Student: The site we're discussing has a tryptophan on an exposed loop. What surrounds it, and what is the binder?

Tutor: The target is a CENP-V/GFA domain-containing protein from Gammaproteobacteria. Its tryptophan sits beside a glutamate, next to strands that offer greasy side chains, tyrosines and an arginine. The binder is a nanobody, which reaches the site mainly through its three variable loops, CDR1 to CDR3. Every structure and every outcome we discuss is computed; none is a laboratory measurement.

Student: Which sequences do we start from?

Tutor: Both are numbered sequentially along the chain, so the nanobody numbers follow no antibody scheme.

Target sequence: MNTGSCLCGKVTYQIKGALGDVRYCYCETCRKASGSAFSANAKIPQQHFTLLRGWESLSRYESRPGKYRYFCSCCGSPIYVTVREEPDLVRVRLGGLNFEPETAITAHMWVDEKPLWHVIHDDPPQYPDVYDGSLD
Starting nanobody: QVQLQESGGGLVQAGGSLRLSCAASAAIFKNYIMGWYRQAPGKERAAAAAATPEGVTLAADSVKGRFTISRDNAKNTVYLQMNSLKPEDTAVYYCAARSVSPPGNAYWGQGTQVTVSS

Modelled complex:
């Protein structure tokens, strides 16, 4: 029911439960990884995230020690991120969802690194760096 | 060169269980997705279950809830616990390992036969 996929459809996954807090991250690494002014992410329990297809098209990039950015090697779509310090969590990239999540954007992170060509127009809080002092 | 050795296949009655093991000959577990494909007679080989080095799992719809995959990275080994087996699970099960960075060709085991009698 709650599924997601890459652009070419080779990598597919299922999400159980709610996504919780959705955050936009404007840091340089997130911008380069997403090809956008920001990445849209939700942290969910690893047990709520299951890949369904596309093992053979799944690849990752280690952007810093222990932080792995998984993407489809066929079409390039970002899928999810894992961080060694948070072994029970998966950070889902929302662009691949095939459903409308029941949650709203809760924060803009790393706004000090936001590109000048992008303007934030909504009301959630803007933080110059990490909201909780964590990694990104 | 990586060699994969499957074990644990065999004949089992419907409703029964089997545990497959796959040991890799080299310390590749940190950079490889590992798991099983299966091929029933007259059908194409299809992914059954797999796990990333970090423990994110893949499971085909036909086996969700019945098959559980686990990895022992210290032993360079992946396990498939197969419960509530059905005759349609009868197939040759191939262990496979594929690098996730950089992406590369898969390494394959020789296959182990699982036969589920009704």
């Amino acid at each position: 029911m709650n599924t997601g996929s890459c652009l070419c459809g080779k990598v597919t996954y299922q999400i159980k439960g709610a996504l919780g807090d959705v955050r936009y991250c404007y840091c340089e690494t997130c911008r380069k990884a997403s090809g956008s002014a920001f990445s849209a992410n939700a942290k969910i329990p690893q047990q709520h995230f299951t890949l369904l297809r596309g093992w053979e098209s799944l690849s990752r990039y280690e952007s810093r020690p222990g932080k792995y950015r998984y993407f489809c090697s066929c079409c390039g779509s970002p899928i999810y991120v894992t961080v060694r310090e948070e072994p029970d969590l998966v950070r889902v990239r929302l662009g691949g969802l095939n459903f409308e999540p029941e949650t709203a954007i809760t924060a803009h992170m790393w706004v000090d690194e936001k590109p000048l060509w992008h303007v934030i127009h909504d009301d959630p809080p803007q933080y110059p760096d990490v909201y909780d002092g964590s990694l990104d | 060169q990586v060699q994969l050795q499957e074990s644990g296949g065999g004949l089992v009655q419907a409703g029964g269980s089997l545990r497959l093991s796959c040991a890799a000959s080299a310390a590749i577990f940190k950079n490889y997705i590992m798991g099983w494909y299966r091929q029933a007679p007259g059908k194409e080989r299809a992914a059954a279950a797999a796990a990333t080095p970090e423990g994110v799992t893949l499971a085909a719809d036909s086996v969700k809830g019945r098959f559980t995959i686990s990895r022992d990275n210290a032993k360079n080994t992946v396990y498939l616990q197969m419960n509530s087996l059905k005759p349609e699970d009868t197939a040759v099960y191939y262990c496979a390992a594929r690098s996730v960075s950089p992406p590369g060709n898969a390494y394959w085991g020789q296959g182990t036969q699982v036969t589920v009698s009704s």

Student: Val100 is in the binder's CDR3, packed on the target's Arg60. Should valine 100 to leucine be avoided?

Tutor: No, it is predicted to boost binding, and it joins the parent. Val100 touches only Arg60 with its side chain, while Leu100 packs on the target's Leu58, Arg60 and Tyr70. Both backbone hydrogen bonds, to Ser59 and Arg60, stay. The likely reason is size: a longer greasy side chain covers more of the surface.

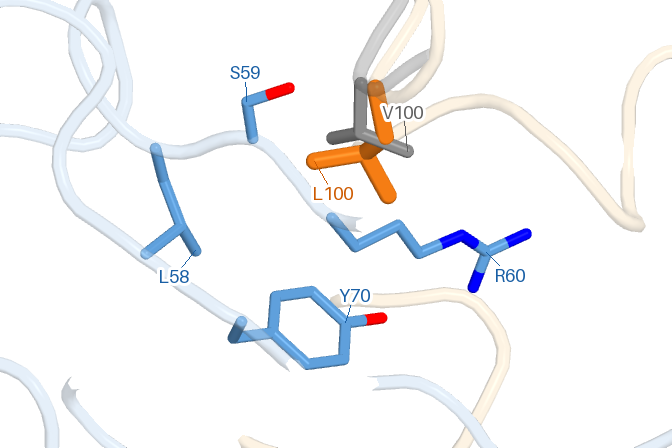
Valine 100 to leucine, with the old side chain in gray, the new one in orange and target residues Leu58, Ser59, Arg60 and Tyr70 in blue. Here and below, any dashes link polar atoms that lie close in one sampled model; the text counts only contacts that most of the models share.

Student: The next round combines lysine 30 to valine in CDR1 with serine 101 to threonine and proline 103 to threonine in CDR3. Is the effect on interface affinity enhancing, neutral or detrimental?

Tutor: Enhancing, by prediction, and all three substitutions are carried forward. The contacts don't explain it well. Residue 30 keeps its backbone hydrogen bond to the target's Arg60. Ser101 has a side-chain hydrogen bond to the backbone of Arg60, but Thr101 only grazes Ser59 and Arg60. Pro103 packs on Ser59, and Thr103 has no lasting contact. Losing a positive charge near Arg60 may help, but the three changes can't be separated.

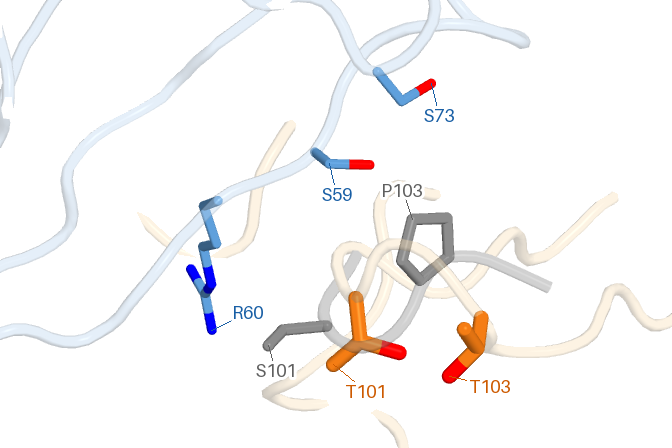
Serine 101 to threonine and proline 103 to threonine, near target residues Ser59, Arg60 and Ser73.

Student: Glu54, in CDR2, faces the target's Arg60 and Tyr70. Would glutamate 54 to proline make the binder better?

Tutor: Probably not; it looks far worse in the model, so the parent stands. Glu54 forms a salt bridge with Arg60, hydrogen-bonds to Tyr70, packs on Thr82 and offers its backbone to Gln46. With Pro54, the model can't settle on how the two proteins dock. Proline has no charge to pair with Arg60, which probably accounts for much of the loss.

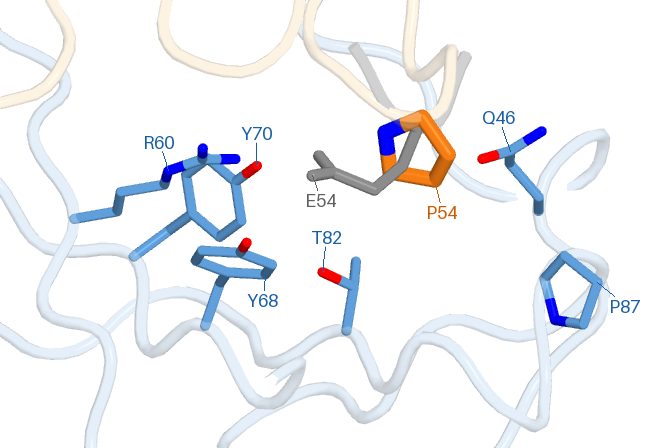
Glutamate 54 to proline, near target residues Gln46, Arg60, Tyr68, Tyr70, Thr82 and Pro87.

Student: Serine is at least polar. Does the glutamate 54 to serine variant gain or lose affinity compared with the parent?

Tutor: It loses affinity, and the predicted drop is large; the parent is unchanged. Ser54 keeps the backbone hydrogen bond to Gln46 and adds another to that residue, but the contacts with Arg60, Tyr70 and Thr82 are gone. Tyr37 and Arg98 of the binder each gain a hydrogen bond at Trp55, which evidently doesn't compensate. Serine is polar but short and uncharged, so it probably can't replace the salt bridge.

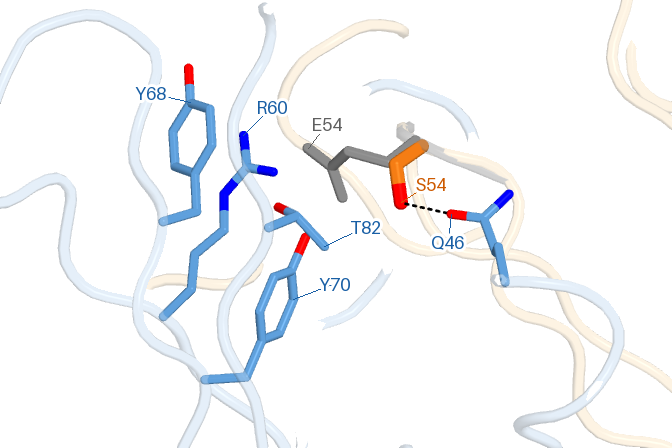
Glutamate 54 to serine, near target residues Gln46, Arg60, Tyr68, Tyr70 and Thr82.

Student: Now three together: valine 30 to arginine in CDR1, threonine 57 to isoleucine in CDR2 and arginine 98 to lysine in CDR3. What's the effect on binding to the target?

Tutor: Neutral, as predicted, so none of the three is adopted. Arg30 and Ile57 keep the backbone hydrogen bonds of the residues they replace, to Arg60 and Leu51. Lys98 still packs on the target's Trp55 but no longer on Glu56, and Glu54 stops packing on Thr82. Lysine keeps arginine's positive charge, which may limit the damage. A gain from one change could also be hiding a cost from another.

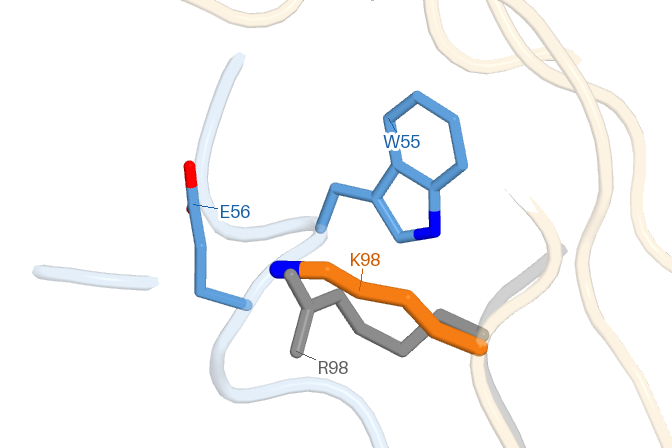
Arginine 98 to lysine, near target residues Trp55 and Glu56.

Student: Another triple: valine 30 to glutamate, threonine 52 to tyrosine and arginine 98 to methionine. Would one anticipate this variant to bind the target less well than the parent?

Tutor: Yes, much weaker binding is anticipated from the modelling, and the parent stays. There, residue 30 bonds to Arg60 through its backbone, Thr52 in CDR2 packs on Tyr70, and Arg98 packs on Trp55 and Glu56. The variant has no reliable docked arrangement, so no new contacts can be read. Methionine's lack of charge beside Glu56 may contribute, but the blame can't be divided among the three.

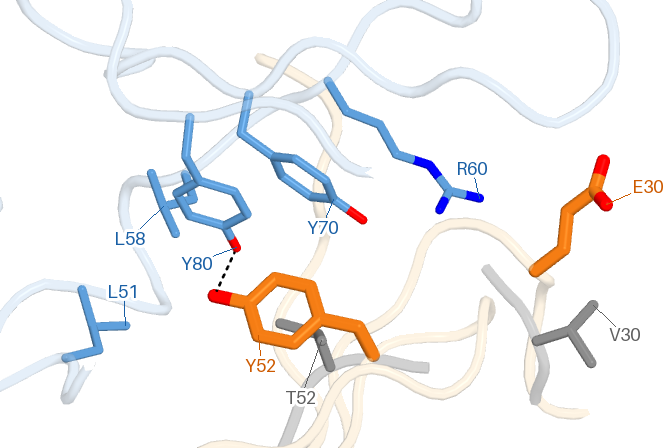
Threonine 52 to tyrosine and valine 30 to glutamate, near target residues Leu51, Leu58, Arg60, Tyr70 and Tyr80.

Student: Residue 57 holds the target's Leu51 through its backbone alone. Should threonine 57 to glycine be avoided?

Tutor: Yes, predicted binding drops sharply, and Thr57 stays in the parent. Gly57 still makes the backbone hydrogen bond to Leu51, so that contact isn't the explanation. Elsewhere, Asn31 loses its hydrogen bond to Arg60 and Thr52 its packing on Tyr70, despite a few gains. Glycine has no side chain and is flexible, so the loop may be less well held.

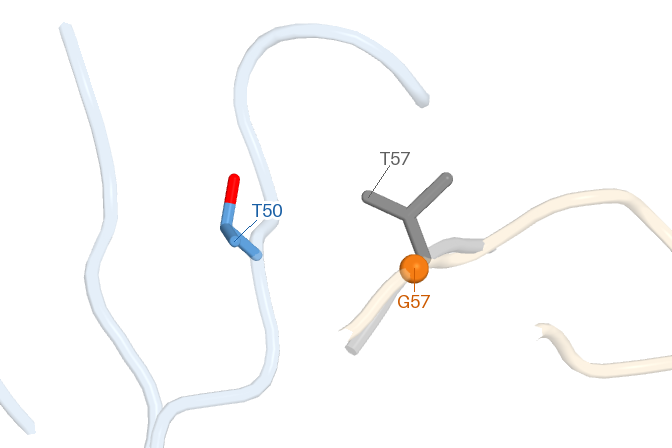
Threonine 57 to glycine, near target residue Thr50.

Student: Then take threonine 57 to isoleucine by itself. Is it enhancing, neutral or detrimental for interface affinity?

Tutor: Enhancing, the model predicts, and Ile57 enters the parent. The listed contacts don't change at all: the backbone hydrogen bond to Leu51 is there before and after. Isoleucine is bulkier and greasier than threonine, which may suit this spot, though no contact proves it. The result also suggests that in the earlier triple, the arginine at 30 and lysine at 98 together offset this benefit.

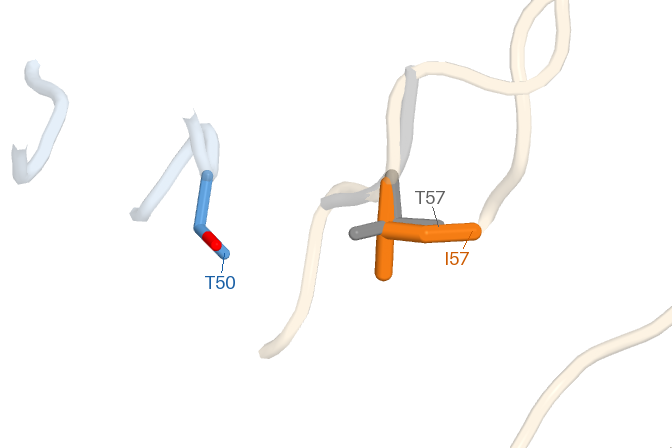
Threonine 57 to isoleucine, near target residue Thr50.

Student: Its neighbour Leu58 packs on the target's Leu51 and Trp55. Would leucine 58 to phenylalanine make the binder better?

Tutor: Probably not; it looks far worse by prediction, and Leu58 is kept. Phe58 actually touches more, packing on Leu51, Leu52, Arg53 and Trp55. Meanwhile Ala59 loses its backbone hydrogen bond to Leu51, and Lys64 its hydrogen bond to Gln14. The larger aromatic ring probably crowds the interface, so extra contact at one residue comes at its neighbours' expense.

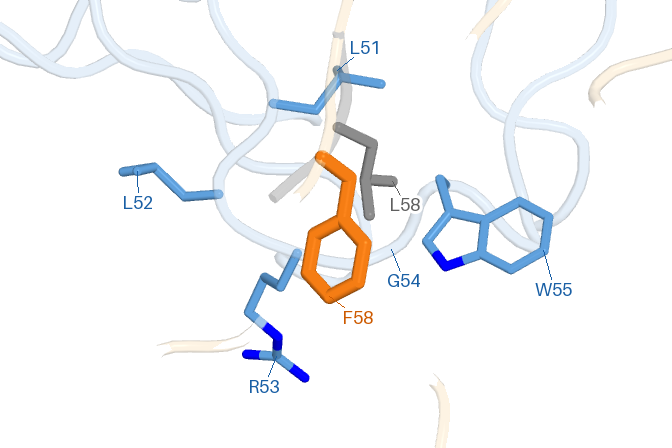
Leucine 58 to phenylalanine, near target residues Leu51, Leu52, Arg53, Gly54 and Trp55.

Student: Back to Glu54, this time with a greasy replacement. Does the glutamate 54 to valine variant gain or lose affinity compared with the parent?

Tutor: It loses affinity, with a large predicted drop, so Glu54 remains. In the parent it pairs with Arg60, bonds to Tyr70 and Gln46, and packs on Tyr70 and Thr82. For Val54, the model gives no dependable placement. Valine can't form a salt bridge, and that is the likely weakness it shares with proline and serine here.

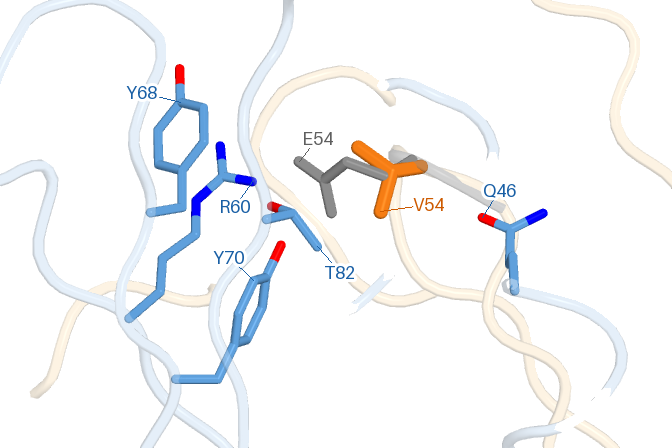
Glutamate 54 to valine, near target residues Gln46, Arg60, Tyr68, Tyr70 and Thr82.

Student: Arg98, in CDR3, lies against the target's Trp55 and Glu56. What's the effect of arginine 98 to proline on binding?

Tutor: Negative, and strongly so in the prediction; the parent keeps Arg98. With Pro98, the docked arrangement becomes too uncertain to list contacts. Proline is short and uncharged, so it probably can't replace arginine's reach across Trp55 or its favourable charge near Glu56.

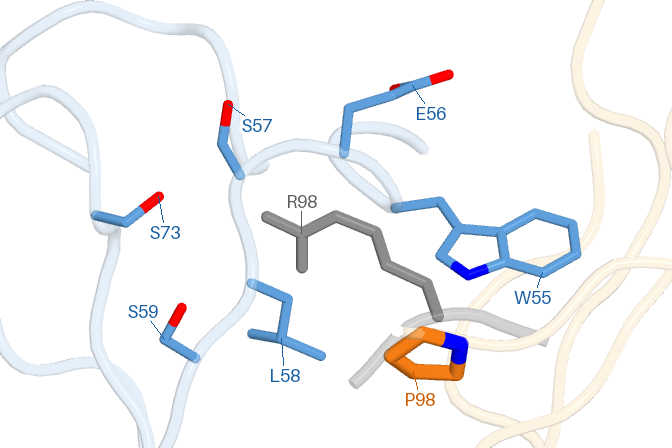
Arginine 98 to proline, with the variant laid onto the earlier design's pose, near target residues Trp55, Glu56, Ser57, Leu58, Ser59 and Ser73.

Student: Gly55, in CDR2, only brushes the target's Gln46. Would one anticipate the glycine 55 to isoleucine variant to bind the target less well than the parent?

Tutor: Yes, much weaker binding is anticipated computationally, and Gly55 stays. Ile55 also just brushes Gln46, so the added bulk earns nothing there. Elsewhere, Ala59 loses its backbone hydrogen bond to Leu51, Arg98 its packing on Trp55, and Leu100 its packing on Leu58. A bulky side chain in place of none probably disturbs the fit.

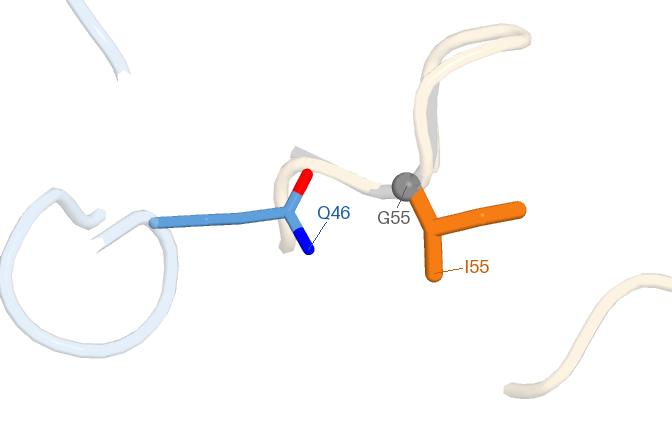
Glycine 55 to isoleucine, near target residue Gln46.

Student: Ala50 is a small CDR2 residue resting on Trp55. Should alanine 50 to isoleucine be avoided?

Tutor: Yes, binding drops a long way in the prediction, and Ala50 is retained. Ile50 still packs on Trp55, but Ala59 loses its backbone hydrogen bond to Leu51, Leu100 no longer packs on Leu58, and Tyr37 no longer packs on Glu56. The inference is again about size: there seems to be little room for a larger side chain.

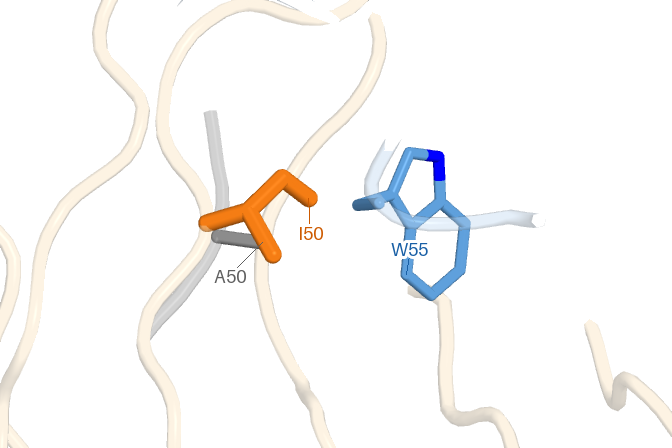
Alanine 50 to isoleucine, near target residue Trp55.

Student: Next, valine 30 to threonine, alanine 50 to proline and isoleucine 57 to tryptophan come together. Enhancing, neutral or detrimental?

Tutor: Detrimental, and by a wide predicted margin; the parent is unchanged. It has backbone hydrogen bonds from residue 30 to Arg60 and from Ile57 to Leu51, plus Ala50 packed on Trp55. None can be confirmed in the variant, whose docking is unresolved. Tryptophan's much greater bulk at 57 may be a problem, but this round can't say which change does the harm.

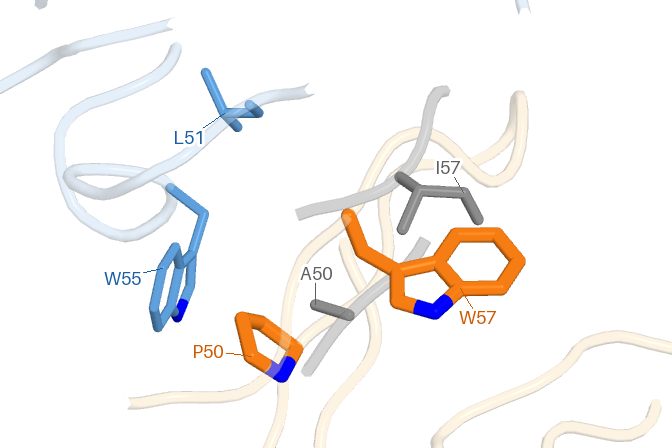
Isoleucine 57 to tryptophan and alanine 50 to proline, near target residues Leu51 and Trp55.

Student: What if Arg98 has its charge reversed? Would arginine 98 to aspartate make the binder better?

Tutor: Probably not; the model has it far worse, so Arg98 stays. Asp98 still packs on Trp55 and even gains a hydrogen bond to it, but contact with Glu56 is lost, both here and from Tyr37. Aspartate and Glu56 are both negative, so repulsion is the likely reason.

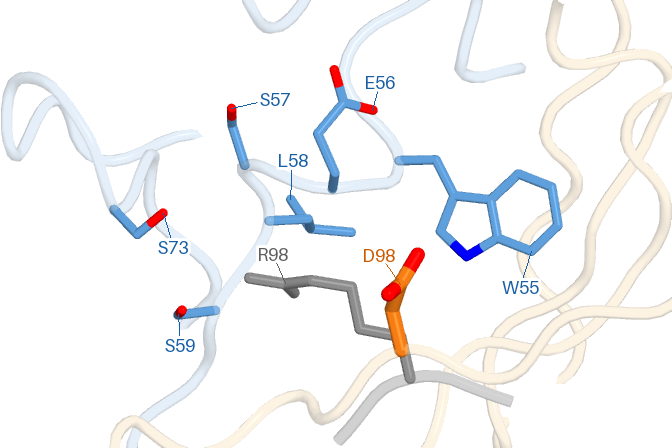
Arginine 98 to aspartate, near target residues Trp55, Glu56, Ser57, Leu58, Ser59 and Ser73.

Student: Consider glycine 35 to methionine in CDR1 with proline 53 to glutamine and alanine 59 to threonine in CDR2. Does this variant gain or lose affinity compared with the parent?

Tutor: It loses affinity, heavily according to the prediction, and nothing is adopted. Met35 packs on Trp55, where Gly35 only skims it, and Gln53 gains hydrogen bonds to Arg60 and Tyr68. Against that, Thr59 lacks Ala59's backbone hydrogen bond to Leu51, Glu54 loses its backbone bond to Gln46, and Val56 stops packing on Gln46. Added bulk may disturb the fit, but the culprit can't be singled out.

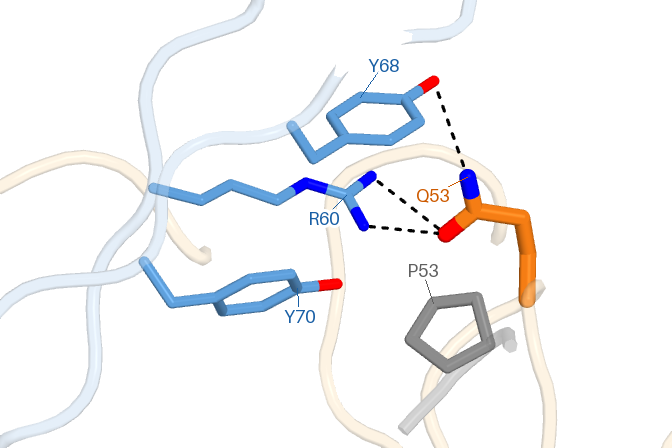
Proline 53 to glutamine, near target residues Arg60, Tyr68 and Tyr70.

Student: Leu100 packs on Leu58, Arg60 and Tyr70. What's the effect of leucine 100 to tyrosine on binding?

Tutor: Negative, with a large predicted loss, so Leu100 stays. The model finds no trustworthy pose for Tyr100, leaving both the packing and the backbone hydrogen bond to Arg60 unconfirmed. Tyrosine is larger and more polar than leucine, and probably suits this greasy contact less well.

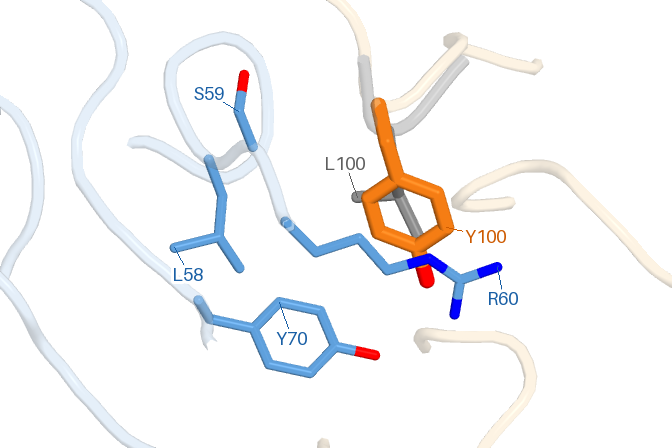
Leucine 100 to tyrosine, near target residues Leu58, Ser59, Arg60 and Tyr70.

Student: Which design is the overall best, then?

Tutor: The parent as it now stands, with Val30, Ile57, Leu100, Thr101 and Thr103. It is predicted to bind far better than the starting nanobody, though whether it really binds is unknown.

Best design: QVQLQESGGGLVQAGGSLRLSCAASAAIFVNYIMGWYRQAPGKERAAAAAATPEGVILAADSVKGRFTISRDNAKNTVYLQMNSLKPEDTAVYYCAARSLTPTGNAYWGQGTQVTVSS

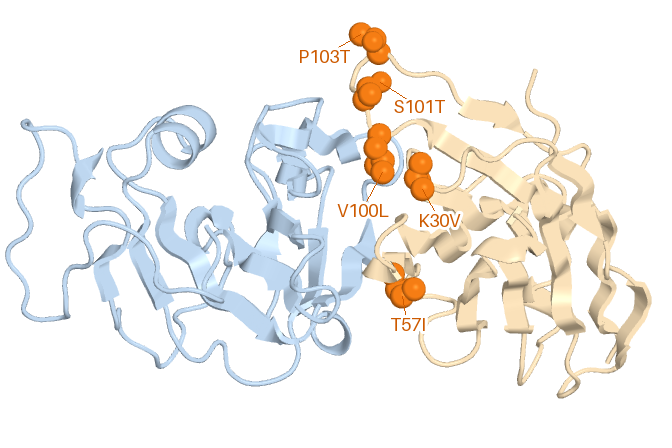
The whole complex, with the target in pale blue, the binder in pale orange and the side chains that differ from the start as orange spheres.

Student: So what does this target want from a binder?

Tutor: The predictions favor a negative charge at position 54, facing the target's Arg60 and Tyr70: proline, serine and valine all fail there. At 98 they favor a long, positive side chain against Trp55 and Glu56. Proline and aspartate fail, while lysine is seen only in a neutral triple.

Position 100 wants a mid-sized greasy side chain: leucine beats valine, and tyrosine fails. At 57, isoleucine beats threonine and glycine is poor, although the contact with Leu51 comes from the backbone. Around Trp55 and Leu51, the fit is tight: keep alanine at 50 and leucine at 58, and keep glycine at 55 near Gln46. Avoid adding bulk at these three, even when it brings new contacts.

Advice on 30, 35, 52, 53, 59, 101 and 103 is less certain, because those positions change only in combinations. Valine at 30 with threonines at 101 and 103 is favored as a set, not one by one.